# Substitutions in an antibody Fv directed at HypA

The target was the hydrogenase maturation nickel metallochaperone HypA from a Rhodospirillaceae bacterium.

Target sequence: MHEVSLCESILKILEKKAQEDGFSQVVKVQLTVGEYSGACQESMAFCFPMVAKGTLAEGAELEFQSVEGTDLRVSKLEVG

Starting Fv, with heavy (HC) and light (LC) chains each numbered sequentially: VH: EVQLVESGGGLVQPKGSLKLSCAASGFTFSKNWMNWVRQAPGKGLEWVARISSKSQNYVTYYADSVKDRFTISRDDSQSMLYLQMNNLKTEDTAMYYCVRSLFDYWGQGTSVTVSS VL: DIQMTQSPASLSASVGETVTITCRASGNVDIFLAWFQQKQGKSPQLLVYNANKLEDGVPSRFSGSGSGTQYSLKINSLQPEDFGSYYCQHLAPTSTTFGGGTKLEIK

Predicted complex (target, then binder):
Amino acid sequence: MHEVSLCESILKILEKKAQEDGFSQVVKVQLTVGEYSGACQESMAFCFPMVAKGTLAEGAELEFQSVEGTDLRVSKLEVG
Amino acid sequence: EVQLVESGGGLVQPKGSLKLSCAASGFTFSKNWMNWVRQAPGKGLEWVARISSKSQNYVTYYADSVKDRFTISRDDSQSMLYLQMNNLKTEDTAMYYCVRSLFDYWGQGTSVTVSS
Amino acid sequence: DIQMTQSPASLSASVGETVTITCRASGNVDIFLAWFQQKQGKSPQLLVYNANKLEDGVPSRFSGSGSGTQYSLKINSLQPEDFGSYYCQHLAPTSTTFGGGTKLEIK
Repeated sequence: MHEVSLCESILKILEKKAQEDGFSQVVKVQLTVGEYSGACQESMAFCFPMVAKGTLAEGAELEFQSVEGTDLRVSKLEVG
Repeated sequence: EVQLVESGGGLVQPKGSLKLSCAASGFTFSKNWMNWVRQAPGKGLEWVARISSKSQNYVTYYADSVKDRFTISRDDSQSMLYLQMNNLKTEDTAMYYCVRSLFDYWGQGTSVTVSS
Repeated sequence: DIQMTQSPASLSASVGETVTITCRASGNVDIFLAWFQQKQGKSPQLLVYNANKLEDGVPSRFSGSGSGTQYSLKINSLQPEDFGSYYCQHLAPTSTTFGGGTKLEIK
């Protein structure tokens, strides 16, 4: 499933950011999602909790900000 | 501690109706998708319905066997999950479980018997 | 919807043996496969999630494996408390499917 790969990529970004900034828990992730990015927000919201179980992002809320275009990026984090 | 406590089961005649409830505690209910799973006596597990979280606008999904007869709903202010069951059939006889989104926590179940 | 064919339907084994239960999917399930144990009169309990990840508190003698359409649950060094029923499960956004179950009896 395309959304599984996207969620795994997001998790890698979070892990890298955690190393750089010294946090160990993610509470909330905001994604900016372009309408032409190919990402299905509902499927990602379903997949992310499963991919994140047992990781620094376990239990983290996934929030979407829709925009025009193809952008797909992590735009905001809340850490614990 | 995560707790899920089902209620509202009982004996009902075919074509009757029954509403099940599940009281949730120990976690942020509004952030979790919720499910109903049933198990007929001596049989396996059957998923019944799912409702998404508040952030996903409470979208509902149903097994084909219950579609158009059952309605899943929730009240996040009271941390309650519901299953309205209409036009009941004998094959709906089962233990009904309230289950949290990752299937990591299950209630103890409430028994529904549909019999003439 | 994906159908899950679980085998065997029943299994007898002695304490200390290693047993394997299999689950075949009618289509690719990615990593969204789980295994549950249900003891008689009790609610199911999650054993393995995402095909091969062990739920906290589950003994290390349990393990999951597989990919694509073929998945297995392995129980090493079977203990008396392991008897009961086992179910595989596929999770998808719009539905969930359980296998038919395997009843494990201790000789």

All structures and binding effects below were model predictions, and experiments might show something different.

## Trial 1: HC L102F, LC D30E and LC L91Y

Together, HC L102F, LC D30E and LC L91Y were predicted to render the binder less potent. Each position kept its target partners: P49 and M50 for HC 102, M1 for LC 30, and F46 and M50 for LC 91. Two new aromatic rings may have crowded the space around M50, but this trial could not separate the substitutions. The starting design remained the running best.

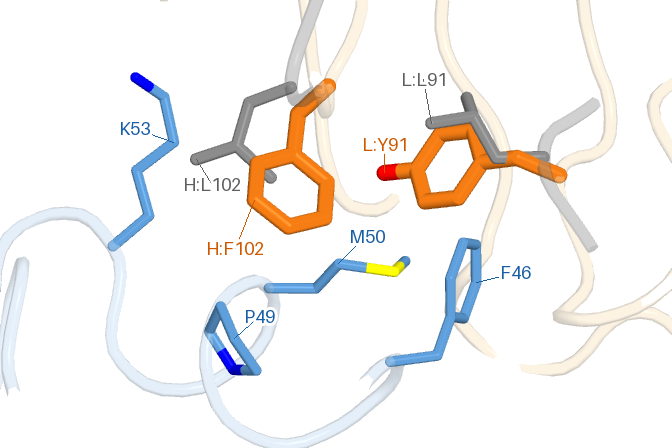
HC L102F and LC L91Y near target F46, P49 and M50, with old side chains gray, new ones orange and target residues blue. Here and below, any dashes link polar atoms that lie close in one sampled model; the text goes by what most predictions agree on, which may be fewer bonds.

## Trial 2: LC D30E

For predicted binding, LC D30E alone was inconsequential. In CDR-L1, glutamate preserved the aspartate's charge and its hydrogen bond to the backbone of target M1, although it no longer packed against that residue. The packing apparently mattered little, and D30 stayed.

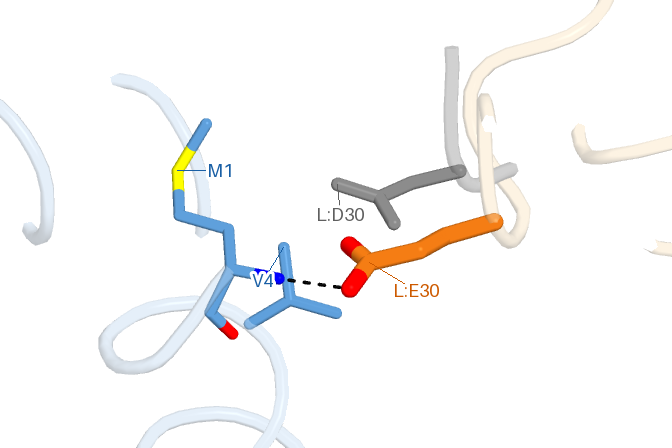
LC D30E beside target M1 and V4.

## Trial 3: HC Q56Y

The modeled complex suggested that HC Q56Y loosened binding relative to the running best. The CDR-H2 glutamine had rested against target A45. Tyrosine kept that contact, reached target F64 and formed a hydrogen bond to the backbone of target L62. These added contacts did not explain the decline, and the substitution was discarded.

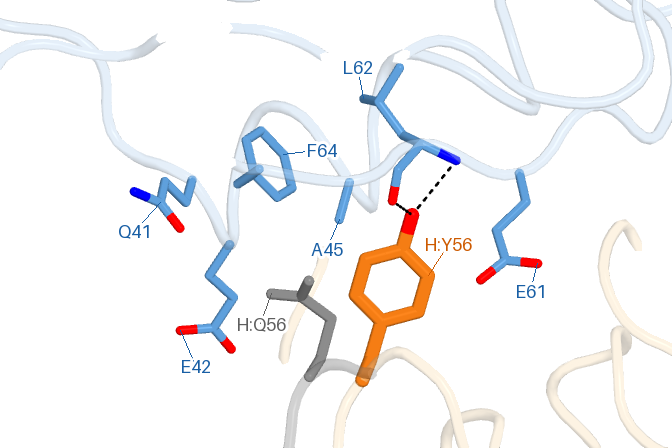
HC Q56Y with target A45, L62, F64 and their neighbors.

## Trial 4: LC F32I

LC F32I left the binder neither more nor less potent in the prediction. The CDR-L1 phenylalanine had touched target V4, C47 and M50, whereas isoleucine reached only V4 and M50. A smaller hydrophobic side chain therefore seemed sufficient, but it offered no advantage and was not adopted.

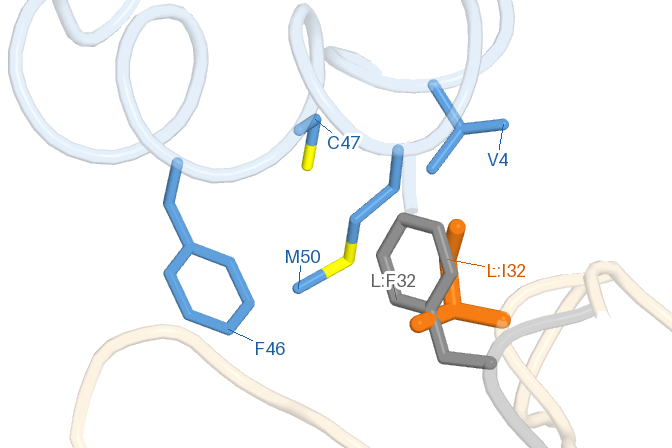
LC F32I among target V4, F46, C47 and M50.

## Trial 5: LC Y49A

For modeled binding, LC Y49A was harmful. This framework tyrosine lay against target K53, and alanine still touched the lysine. Elsewhere, HC L102 lost contact with target M50, and LC D30 lost its hydrogen bond to target M1. The broad ring may have both covered the lysine's aliphatic stem and supported the surrounding interface. Y49 was retained.

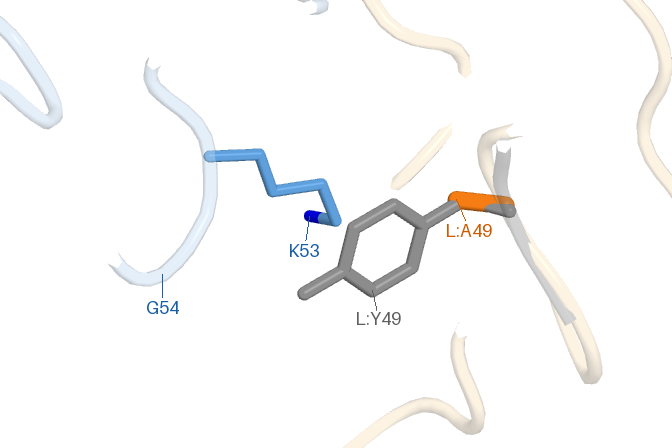
LC Y49A beside target K53 and G54.

## Trial 6: LC P93I

The modeled complex indicated that LC P93I tightened binding. Proline in CDR-L3 had contacted target M1 and F46, while isoleucine lay against E42 and F46. Its branched hydrocarbon side chain probably fitted better along this helical surface, beside the phenylalanine ring. The variant became the running best.

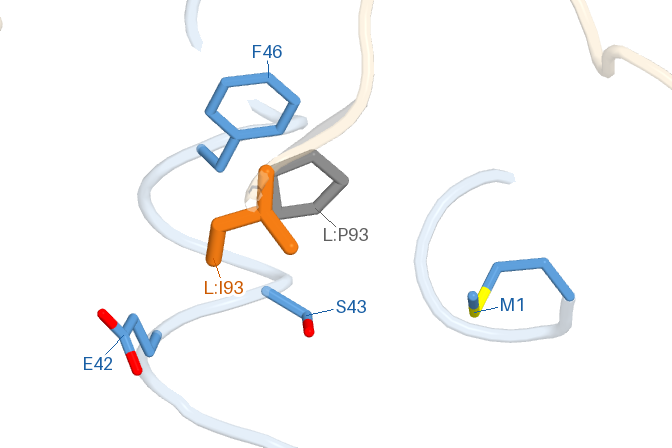
LC P93I with target M1, E42, S43 and F46.

## Trial 7: HC K31N

HC K31N was predicted to leave binding potency about the same. The CDR-H1 lysine had formed a salt bridge with target E61, and asparagine kept a contact without the charge pairing. Salt bridges often yield little net energy because both partners must shed water, which may have applied here. K31 stayed.

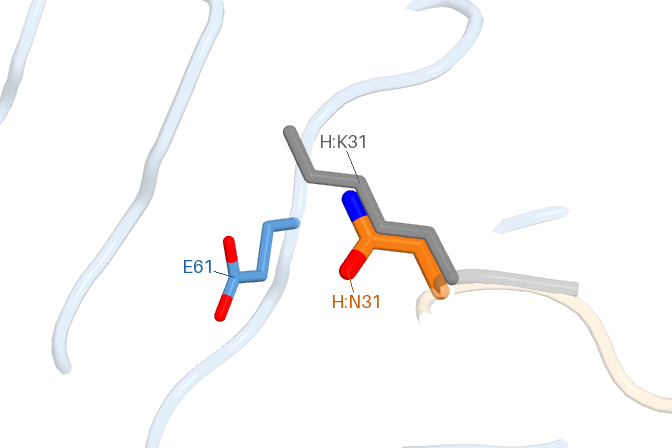
HC K31N opposite target E61.

## Trial 8: LC Y49Q

For predicted binding, LC Y49Q was very harmful. Glutamine gave up the tyrosine's contact with target K53 and touched target M50 instead. Neither a small side chain nor a flexible polar one had replaced tyrosine successfully, strengthening the inference that its ring mattered. The substitution was rejected.

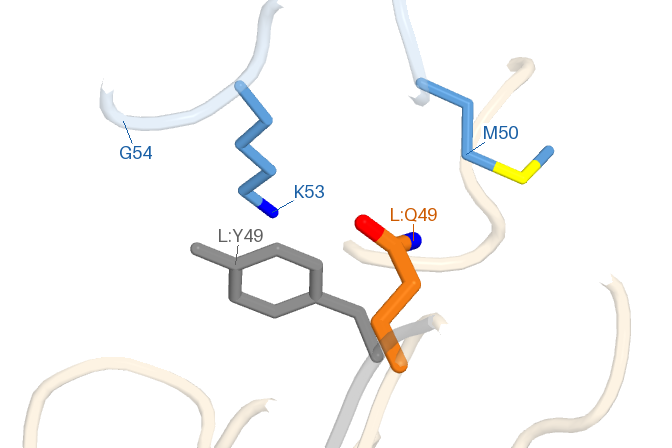
LC Y49Q near target M50, K53 and G54.

## Trial 9: LC I93T

The model suggested that LC I93T loosened binding versus the running best. Threonine maintained the contacts with target E42 and F46 and added S43. Although branched like isoleucine, it is smaller and carries a hydroxyl, so it probably offered F46 less nonpolar surface. I93 was kept.

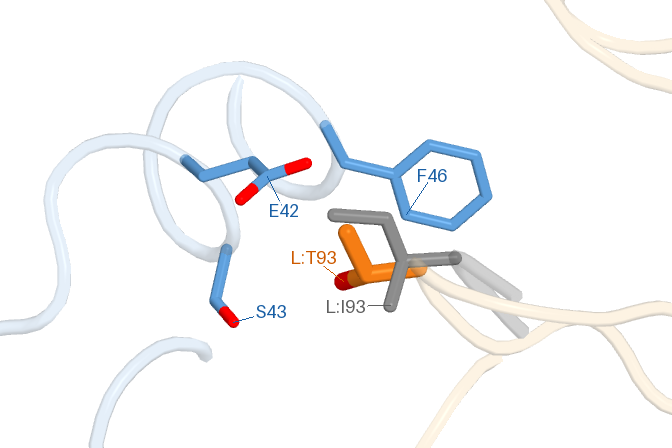
LC I93T beside target E42, S43 and F46.

## Trial 10: HC S101L

HC S101L rendered the binder more potent in the prediction. The CDR-H3 serine had made no consistent contact with the target, whereas leucine reached F46. That target ring also gained a contact with LC F32 and lost one with HC R50. The longer side chain plausibly filled space that serine left open, and the substitution joined LC P93I in the running best.

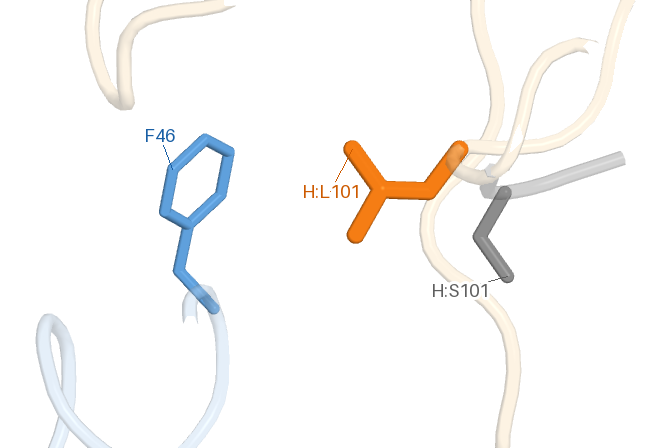
HC S101L next to target F46.

## Trial 11: LC E55Q

For computed binding, LC E55Q made little difference. In CDR-L2, the salt bridge to target K53 became a hydrogen bond. A neutral polar partner seemed adequate, perhaps because HC D104 still supplied the lysine with a countercharge. The running best kept E55.

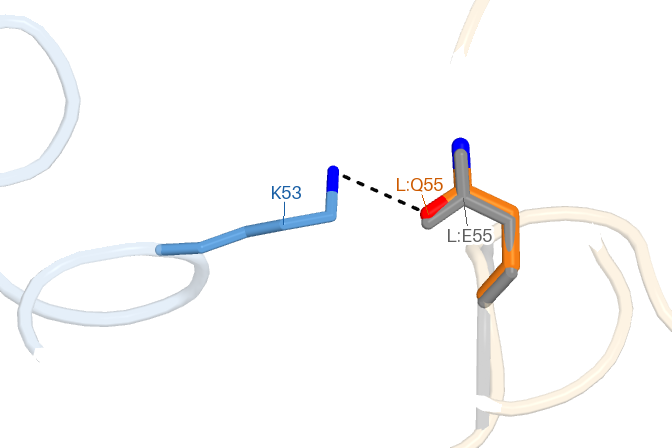
LC E55Q opposite target K53.

## Trial 12: HC L102F

The modeled complex suggested that HC L102F alone greatly loosened binding. Phenylalanine contacted target P49 and M50, as the CDR-H3 leucine had, but the salt bridge between HC K31 and target E61 disappeared. Since trial 7 had found that bridge dispensable, a poor fit of the larger, rigid ring was the likelier cause. It may also have contributed to the decline in trial 1. L102 was retained.

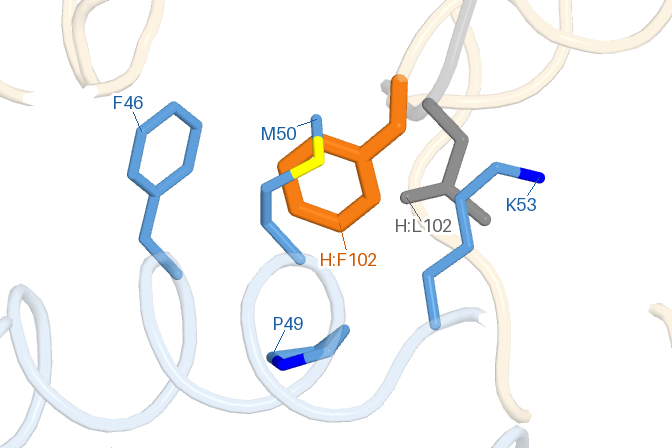
HC L102F among target F46, P49, M50 and K53.

## Trial 13: LC I31K

LC I31K was predicted to make the binder neither more nor less potent. This CDR-L1 position exchanged a hydrophobic contact with target V4 for a salt bridge with target E8. Meanwhile, HC W33 gained target A45 and LC F32 lost target F46. The gains and losses appeared to balance, and I31 stayed.

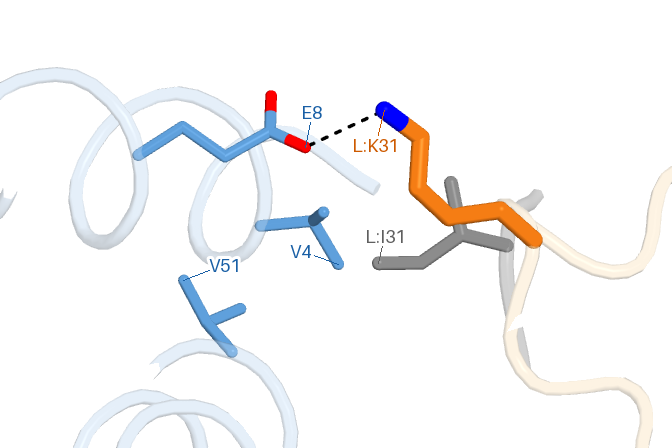
LC I31K with target V4, E8 and V51.

## Trial 14: LC D30G, LC F32L and LC L91P

For predicted binding, the combination of LC D30G, F32L and L91P was beneficial. Glycine gave up the aspartate's hydrogen bond to target M1 and its contact with V4. LC L32 kept target V4 and M50 but released F46 and C47, while LC P91 kept M50 and released F46.

As the light chain receded, the heavy chain engaged further: HC W33 reached target A45, HC R50 regained target F46, and HC L101 reached target P49. Smaller light-chain residues may have let the target helix settle against the heavy chain, although no single substitution could be credited. All three entered the running best.

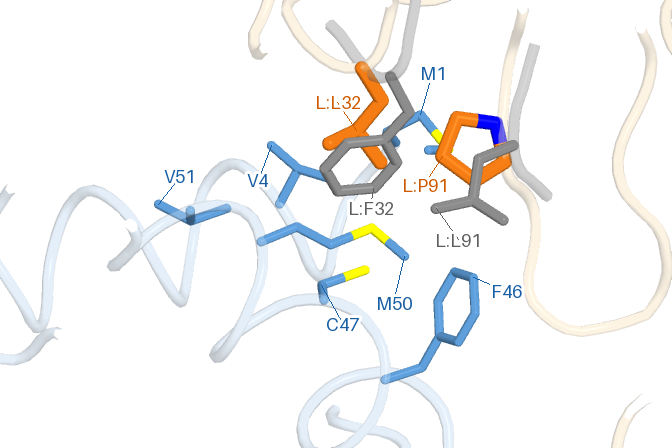
LC F32L and LC L91P near target V4, F46, C47 and M50.

## Trial 15: HC W33L, HC L102F and LC E55R

In the modeled complex, HC W33L, HC L102F and LC E55R together loosened binding severely. In CDR-H1, leucine kept the tryptophan's contact with target F46 but lost A45. HC F102 touched target K53 as well as P49 and M50, while LC R55 lost the salt bridge to K53 and found no stable partner.

Elsewhere, HC K31, Q56 and L101 lost contacts as LC I31 and L32 gained them. L102F had already been very damaging alone, and a positive charge near target K53 may have added to the cost, but the individual shares were unresolved. The set was discarded.

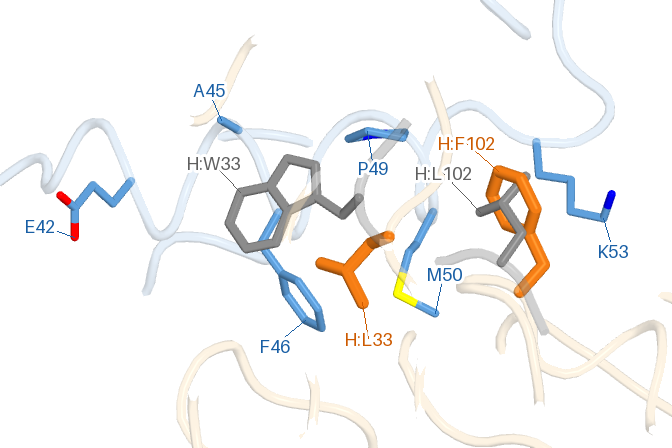
HC L102F and HC W33L with target A45, F46, P49, M50 and K53.

## Trial 16: HC L101E

HC L101E left predicted potency essentially unchanged. Leucine had by now contacted target F46, P49 and M50, whereas glutamate touched only P49, and HC K31 lost its salt bridge. In possible compensation, LC I31 gained target E8 and V51, and LC P91 gained target F46. Read alongside trial 10, this suggested that length might matter more than hydrophobicity at HC 101. L101 stayed.

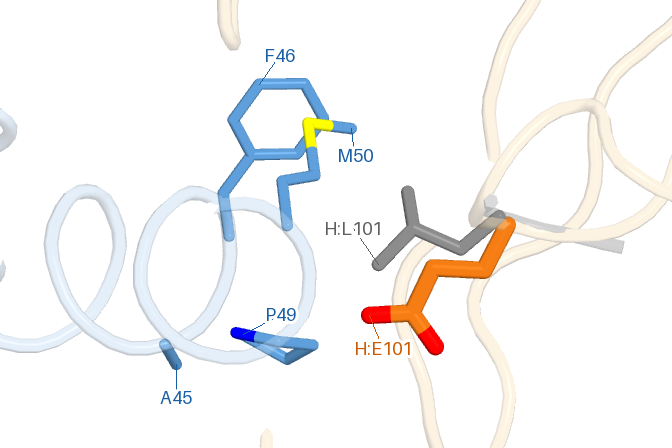
HC L101E near target A45, F46, P49 and M50.

## Trial 17: HC Q56H

For modeled binding, HC Q56H was inconsequential. Histidine rested against target A45 as glutamine had, and LC P91 picked up target F46. The position seemed to accept a medium-sized polar residue more readily than the bulkier tyrosine of trial 3. The running best was unchanged.

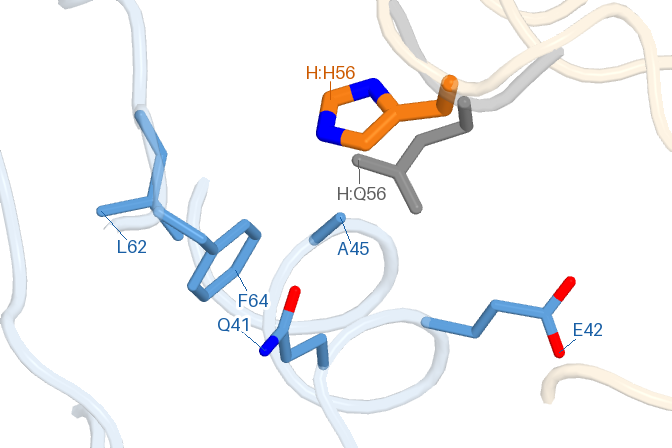
HC Q56H with target Q41, E42, A45, L62 and F64.

## The final design and what the target favored

The best design was that of trial 14, carrying HC S101L and LC D30G, F32L, L91P and P93I. It was predicted to bind far better than the starting Fv, and its interface was modeled with confidence.

Final sequence: VH: EVQLVESGGGLVQPKGSLKLSCAASGFTFSKNWMNWVRQAPGKGLEWVARISSKSQNYVTYYADSVKDRFTISRDDSQSMLYLQMNNLKTEDTAMYYCVRLLFDYWGQGTSVTVSS VL: DIQMTQSPASLSASVGETVTITCRASGNVGILLAWFQQKQGKSPQLLVYNANKLEDGVPSRFSGSGSGTQYSLKINSLQPEDFGSYYCQHPAITSTTFGGGTKLEIK

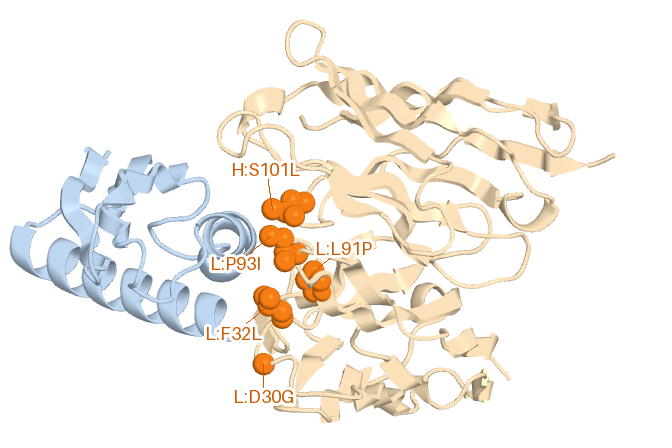
The final complex, with the target pale blue, the binder pale orange and side chains that differ from the start as orange spheres.

The predictions favored a binder that covered the target's helical patch of A45, F46, P49 and M50 without crowding it. HC W33, R50 and Q56 lined the A45 and F46 end, while HC L101 and L102 covered P49 and M50. Leucine was preferred at HC 102, hydrophobic isoleucine at LC 93, and a side chain longer than serine at HC 101. The smaller LC G30, L32 and P91 were favored as a group.

At target K53, the predictions favored the aromatic LC Y49, accompanied by HC D104 and an acidic or neutral polar residue at LC 55. Position 31 in either chain tolerated the charge change tried. The changes to avoid were phenylalanine at HC 102, tyrosine at HC 56, loss of the ring at LC 49 and a small polar residue at LC 93. Overall, predicted binding appeared to depend more on how side chains fitted together than on how many target residues each one touched.